A phenylalanine on a β-strand, with leucines and a histidine nearby, marks the binding site considered here on a cupin domain-containing protein from Balneolaceae. The binder is a 123-residue nanobody. All structures and binding effects are a prediction model's presumably reasonable estimates, and none is measured.

Target sequence: MTVKEIKKQLESSKNPVAKAFHIGDHFKVLLFGFKKGMKLEDHKAHHPTKLLVIEGDVIYHQNKKDIRLKQHDEVDIPAEVAHSVGALEDSMILLTQG

Starting nanobody: EVKLVESGGGLVQPGGSLRLSCAASGGDFEVYNMGWYRQTPGKQRDLVADINFLDATKYGDSVKGRFTISRDNTKNTVYLQMNSLKPEDTAVYYCARHRFGMPPKEDDEDDYWGQGTQVTVSS

Backbone model:
Amino acid sequence: MTVKEIKKQLESSKNPVAKAFHIGDHFKVLLFGFKKGMKLEDHKAHHPTKLLVIEGDVIYHQNKKDIRLKQHDEVDIPAEVAHSVGALEDSMILLTQG
Amino acid sequence: EVKLVESGGGLVQPGGSLRLSCAASGGDFEVYNMGWYRQTPGKQRDLVADINFLDATKYGDSVKGRFTISRDNTKNTVYLQMNSLKPEDTAVYYCARHRFGMPPKEDDEDDYWGQGTQVTVSS
Repeated sequence: MTVKEIKKQLESSKNPVAKAFHIGDHFKVLLFGFKKGMKLEDHKAHHPTKLLVIEGDVIYHQNKKDIRLKQHDEVDIPAEVAHSVGALEDSMILLTQG
Repeated sequence: EVKLVESGGGLVQPGGSLRLSCAASGGDFEVYNMGWYRQTPGKQRDLVADINFLDATKYGDSVKGRFTISRDNTKNTVYLQMNSLKPEDTAVYYCARHRFGMPPKEDDEDDYWGQGTQVTVSS
């Protein structure tokens, strides 16, 4: 129960909690949980990646712009471009890369 | 508990190749950043190569084009392929696991280091 495990670990974590949701030969699906105020700092992805907000409210930062994403909003993340994510509320996001 | 075990070091002639391996335990291998660092006596550990949780790679300037980092999720192992080795590559090589998009910190509870493997490049 990946989402339940993430929420449980968040009770005692100072940082976002990540779990592999499903990994195949040609794709990767990760889940990240956040308490309000937590951040994924600037990083890059090797392959094009899609972010979906399952719960909550986040700010996605790329190229000097911020995009607010609410539950069920999504954004495409281009390969090799630095980006970050900050939680405005307790949140759960799904990242797919393939 | 997370444990990192390096292997594959040794003595090699200039121009030769070695492949280092780092076997990780403790689960969730795919969601962490993995890296290789090296240290010579009296100096700080230097970045050699890093592969992040989304498979983006970063290399130290002196090894670009000669070294390749990769990971195998089925074996929970990260590799460093070292080609065209030079005497300047002689060092103890450490495997590290660290938090997303961040270099390892000595005091971070989520950062881990292996015990190191010696690589010696000599005629």

Numbering is sequential along each chain and follows no antibody scheme. All mutations are in the nanobody. At the start, its Phe53 (CDR2) and Phe100 (CDR3) both touch that phenylalanine, target Phe32, while Asp28 (CDR1) and Asp55 (CDR2) pair with target lysines.

Round 1 tests p.Asp28Ile + p.Ala56Ser + p.Phe100Pro + p.Glu109Pro. Asp28 forms a salt bridge with target Lys19, Ala56 rests against target Lys44 and Ala45, Phe100 covers target Ala18, Phe32 and Leu40, and Glu109 has no lasting partner. The variant is predicted to be a worse binder than the starting design. It cannot be placed reliably on the target, so the cause is unclear, although the lost charge pair is a candidate.

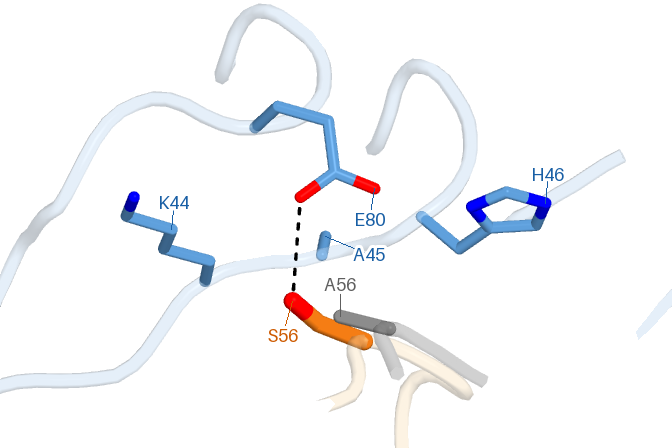
The p.Ala56Ser site, with the old side chain gray, the new one orange, and target Lys44, Ala45, His46 and Glu80 blue. Throughout, dashed lines are the polar contacts of just the one model drawn; the text counts only contacts that most of the models share.

Round 2 introduces p.Phe53Tyr + p.Met102Leu. Phe53 lies against target Leu30, Phe32 and His43, whereas Met102 in CDR3 makes no consistent contact. Calculations indicate that the pair is roughly neutral toward complex formation, and it is not kept. Tyr53 preserves the ring contacts and hydrogen-bonds to target His43, Leu102 meets target Glu41, and further contacts appear with target Lys14, Asn15 and Ala20. Either aromatic ring seems acceptable at 53, and the added contacts bring no evident gain.

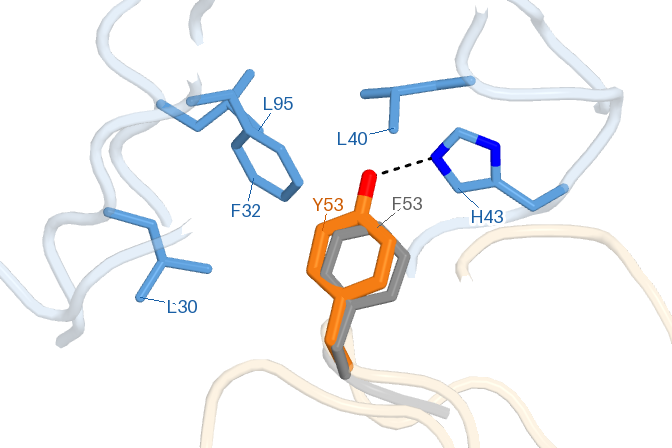
The p.Phe53Tyr site among target Leu30, Phe32 and His43.

Round 3 combines p.Val31Asn + p.Leu54Tyr + p.Ala56Val + p.Arg99Gly. Val31 touches target Ala18 and Lys19, Leu54 target Ala45 and Gln97, Ala56 target Lys44 and Ala45, and Arg99 target Asn15. Relative to the best design so far, these mutations make the nanobody a much poorer predicted binder. No dependable binding geometry emerges. Larger side chains may crowd CDR2, but their effect is not isolated.

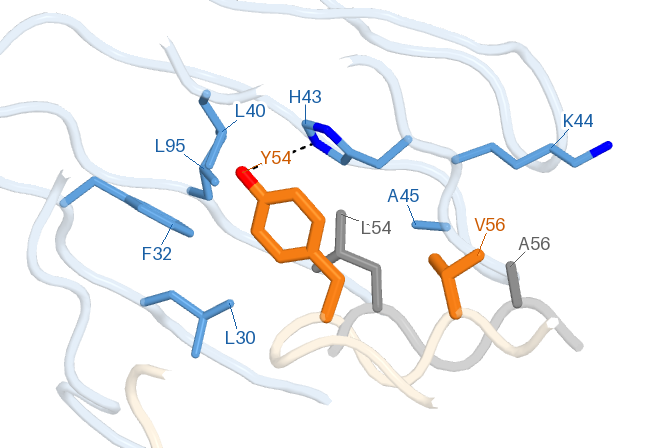
Mutations p.Leu54Tyr + p.Ala56Val near target His43, Lys44 and Ala45.

Round 4 applies p.Asp28Ile + p.Arg99Gly, replacing the partners of target Lys19 and Asn15. The variant is modelled as a far worse binder than the best design so far, and its placement is uncertain. At least one of these charged residues probably matters, since isoleucine cannot pair with a lysine's charge and glycine has no side chain to offer the asparagine.

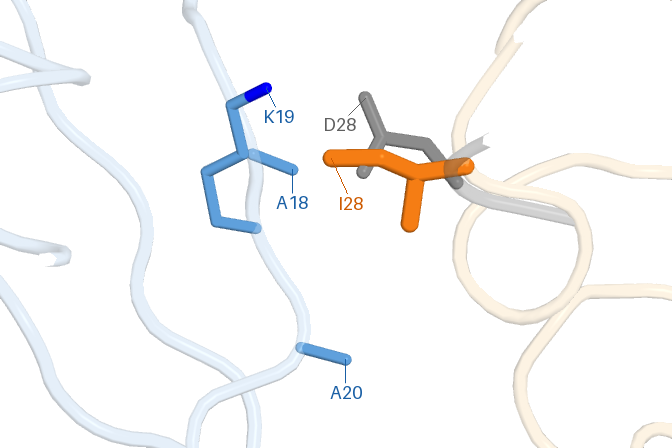
An overlay showing p.Asp28Ile beside target Ala18, Lys19 and Ala20.

Round 5 examines p.Asp28Ile + p.Ala56Ser + p.Arg99Gly + p.Phe100Pro, at positions whose partners include target Lys19, Lys44, Asn15 and Phe32, respectively. Calculations indicate that the set strongly disfavors complex formation. New contacts cannot be assigned, but the set includes both round 4 mutations, which could suffice to explain the loss.

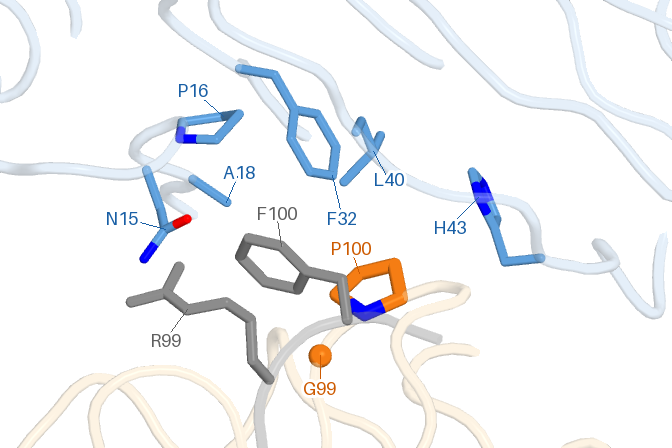
Mutations p.Arg99Gly + p.Phe100Pro near target Asn15, Phe32 and Leu40.

Round 6 makes p.Val31Ile + p.Phe53Gly + p.Asp55Asn + p.Asp110Tyr. Val31 adjoins target Ala18 and Lys19, Phe53 covers the patch around target Phe32, Asp55 forms a salt bridge with target Lys28, and Asp110 grazes target Asn15. Relative to the best design so far, the nanobody becomes a much poorer predicted binder, with no well-defined orientation. Removing the ring and neutralizing the aspartate are both plausible causes.

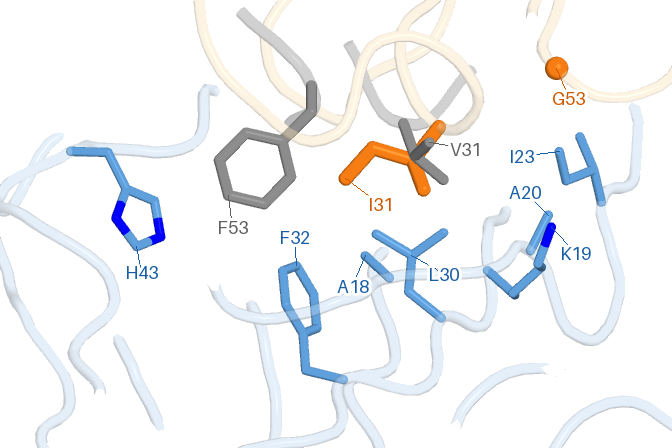
Mutations p.Val31Ile + p.Phe53Gly near target Ala18, Leu30 and Phe32.

Round 7 alters both rings that touch target Phe32, through p.Phe53Pro + p.Phe100Tyr. The variant is expected to be a worse binder than the best design so far. Its interface is unresolved. Proline may cover the hydrophobic patch poorly from position 53, or the tyrosine hydroxyl may be unwelcome among nonpolar neighbors.

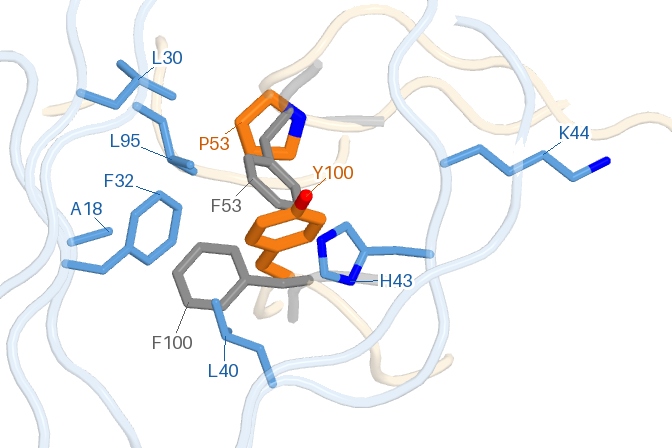
Mutations p.Phe53Pro + p.Phe100Tyr around target Leu30, Phe32 and Leu40.

Round 8 tests p.Ala56Ser + p.Phe100Pro. Ala56 sits against target Lys44 and Ala45, and Phe100 against target Ala18, Phe32 and Leu40. Calculations indicate that the pair favors complex formation, and the variant becomes the best design so far. Ser56 keeps the alanine's contacts and adds a hydrogen bond to target Glu80, while Pro100 touches only target Phe32. The small hydroxyl suits a neighboring carboxylate, and proline may stiffen CDR3, but neither can be credited alone. The losses in rounds 1 and 5 therefore seem to depend on the accompanying mutations.

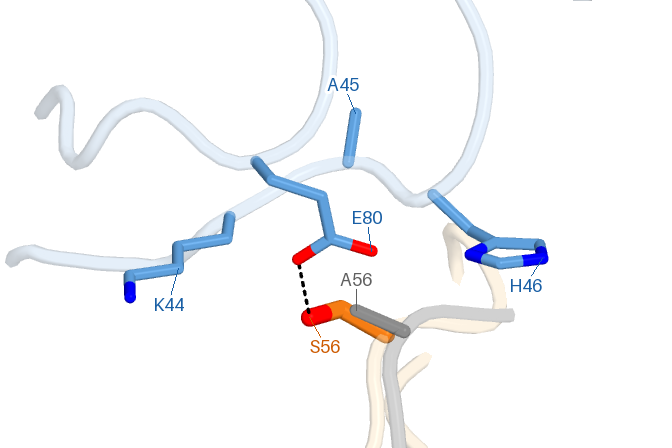
The p.Ala56Ser site beside target Lys44, Ala45 and Glu80.

Round 9 adds p.Met102Arg + p.Lys105Arg to this design. Met102 only brushes target Glu41, and Lys105 has no regular partner. Relative to the best design so far, the mutations leave the nanobody an approximately equivalent predicted binder, and they are set aside. Neither arginine engages the target further, and Pro100 trades target Phe32 for Leu40. A positive charge merely near the glutamate apparently adds little.

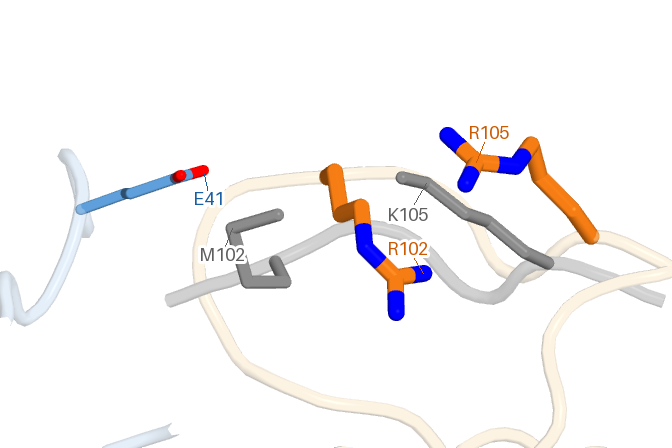
Mutations p.Met102Arg + p.Lys105Arg with target Glu41.

Round 10 introduces p.Lys58Glu + p.Met102Arg + p.Pro103Lys + p.Pro104Glu. Met102 skims target Glu41, and the other three make no persistent contact. The variant is predicted to be a far better binder than the best design so far, and all four mutations are carried forward. Lys103 now lies against target Glu41, and the unchanged Gly101 forms a backbone-to-backbone hydrogen bond with that residue. Arg102 remains marginal, and Glu58 and Glu104 find no stable partner. Replacing consecutive prolines may let CDR3 settle against the target, with lysine complementing the glutamate, though individual contributions are unknown.

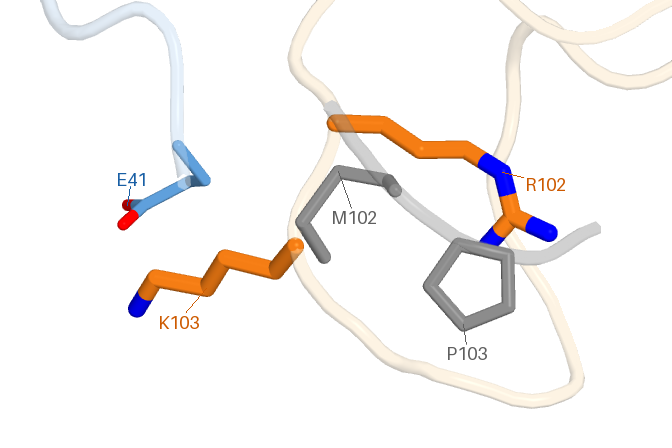
An overlay showing p.Met102Arg + p.Pro103Lys with target Glu41.

Round 11 applies p.Asp28Trp + p.Val31Asp in CDR1, where Asp28 pairs with target Lys19 and Val31 contacts target Ala18 and Lys19. Calculations indicate that this strongly disfavors complex formation. No trustworthy arrangement results. Tryptophan cannot maintain the salt bridge, and a carboxylate may be costly to bury where valine sat.

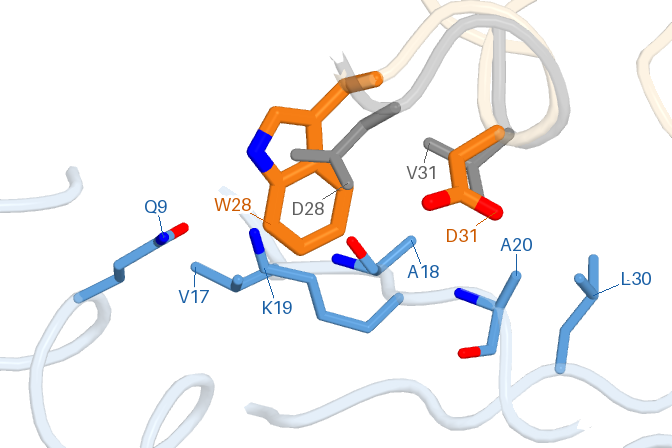
An overlay showing p.Asp28Trp + p.Val31Asp along target Ala18, Lys19 and Ala20.

Round 12 makes p.Leu54Phe + p.Gly101Val. Leu54 fits against target Ala45 and Gln97, its backbone hydrogen-bonded to target His46 and Gln97, while Gly101 bonds to the backbone of target Glu41. Relative to the best design so far, the pair makes the nanobody a much poorer predicted binder. The interface is too uncertain to read, but extra bulk at either position could obstruct the close approach that backbone hydrogen bonds require.

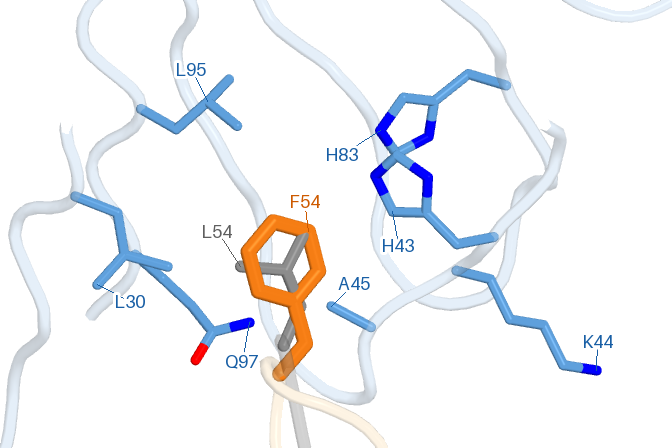
The p.Leu54Phe site among target Leu30, Ala45, Leu95 and Gln97.

Round 13 combines p.Ser56Leu + p.Gly101Asp + p.Arg102Gly + p.Lys103Arg. Ser56 hydrogen-bonds to target Glu80, and the other three border target Glu41. The variant is computed to be a far worse binder than the best design so far, and it lacks a reliable placement. Leucine cannot replace the serine's hydroxyl, and Asp101 may repel target Glu41, so either could contribute.

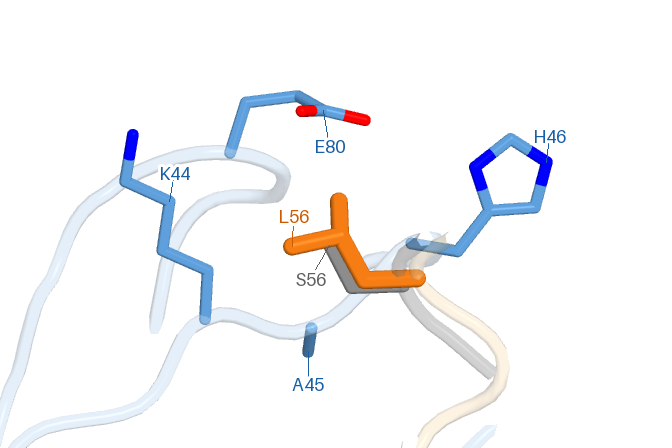
The p.Ser56Leu site beside target Lys44, Ala45 and Glu80.

Round 14 examines p.Asp55Asn + p.Ser56Thr, changing the partners of target Lys28 and Glu80. Calculations indicate that the pair strongly disfavors complex formation, leaving no interpretable contacts. Although both mutations are conservative, asparagine gives up the salt bridge and threonine adds a branch where space may be limited. Every variant with Asn55, or with a residue larger than serine at 56, has fared badly, but none isolates either change.

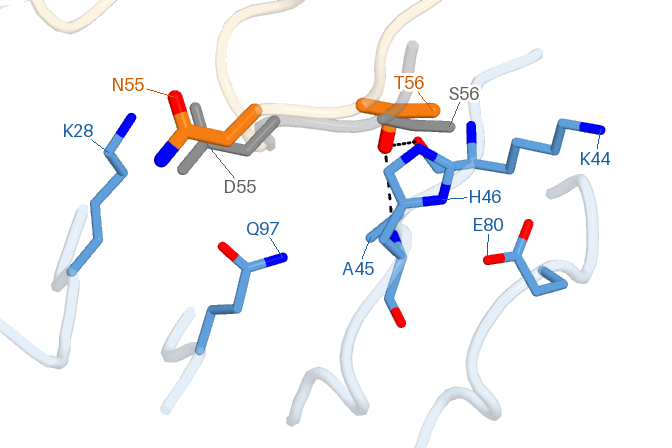
Mutations p.Asp55Asn + p.Ser56Thr near target Lys28, Lys44 and Glu80.

Round 15 tests p.Arg99Phe + p.Pro100Phe. Arg99 at this stage hydrogen-bonds to target Asn15, and Pro100 touches target Phe32. Relative to the best design so far, the mutations make the nanobody a much poorer predicted binder. Phe99 meets target Asn15 and Pro16 without the hydrogen bond, and Phe100 spreads over target Pro16, Ala18, Phe32 and Leu40. The nanobody's Arg71 also comes near target Lys28. That repulsion, the missing hydrogen bond or a looser loop may outweigh the broader nonpolar contact.

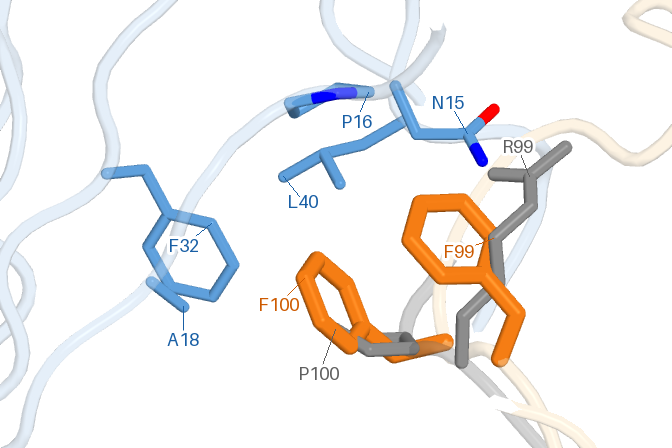
Mutations p.Arg99Phe + p.Pro100Phe near target Asn15, Pro16 and Phe32.

Round 16 introduces p.Asp28Gln + p.Glu30Val + p.Val31Tyr + p.Arg102His. Asp28 pairs with target Lys19, Glu30 touches target Ala20 and Ile23, Val31 touches target Ala18 and Lys19, and Arg102 grazes target Glu41. The variant is predicted to be a worse binder than the best design so far. The nanobody shifts, with Gln28 bonding to the backbone of target Pro16 and Ala18, Val30 meeting target Ala18, Lys19 and Leu30, and Tyr31 reaching target Asn15, Pro16 and Leu40. His102 has no settled partner. The new contacts apparently fail to repay the loss of the salt bridge and of the bond between Ser56 and target Glu80.

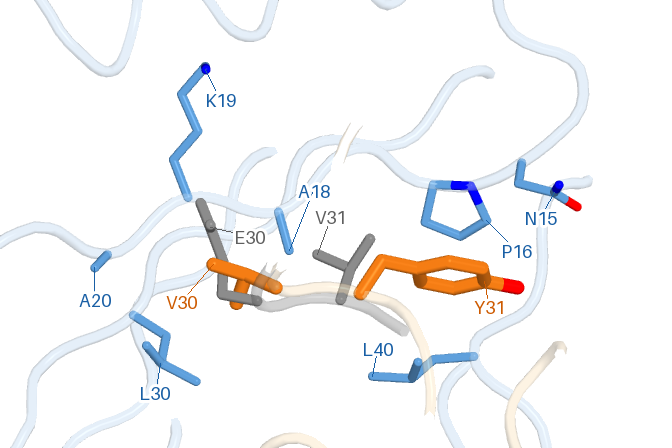
An overlay showing p.Glu30Val + p.Val31Tyr near target Pro16, Ala18 and Lys19.

The best design overall comes from round 10 and carries p.Ala56Ser + p.Lys58Glu + p.Phe100Pro + p.Met102Arg + p.Pro103Lys + p.Pro104Glu. It is predicted to bind far better than the start, with moderate confidence in the modelled interface.

Final nanobody: EVKLVESGGGLVQPGGSLRLSCAASGGDFEVYNMGWYRQTPGKQRDLVADINFLDSTEYGDSVKGRFTISRDNTKNTVYLQMNSLKPEDTAVYYCARHRPGRKEKEDDEDDYWGQGTQVTVSS

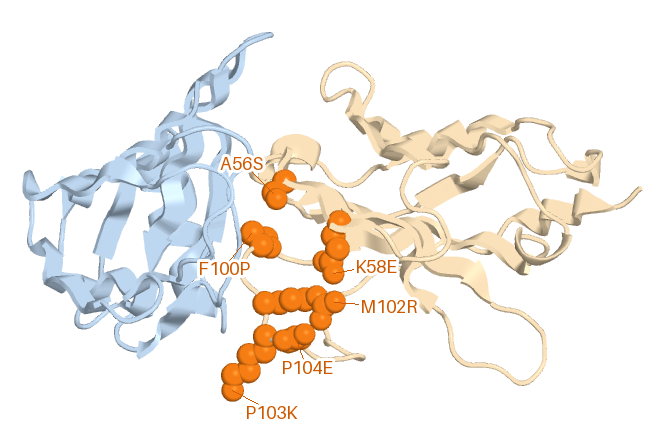
The final complex, with the target pale blue, the nanobody pale orange and side chains that differ from the start as orange spheres.

For this target, the predictions favor an aromatic residue at nanobody position 53, phenylalanine or tyrosine, over target Leu30, Phe32 and His43. Beside it they favor Leu54, with its backbone bonded to target His46 and Gln97, and a small residue at 56, where serine reaches target Glu80. Aspartates at 28 and 55 match target Lys19 and Lys28, a compact nonpolar Val31 suits target Ala18, and Arg99 supplies a polar partner for target Asn15. The preferred CDR3 has Pro100, Gly101 and Lys103, without prolines at 103 and 104, and brings its backbone against target Glu41.

The predictions disfavor neutralizing either aspartate, removing the ring at 53 or the arginine at 99, and adding bulk at 54 or 101, or beyond serine at 56. Because every round changes several residues, these preferences are inferred from combinations. Together they suggest that matched charges and a close backbone fit count for more here than added hydrophobic surface.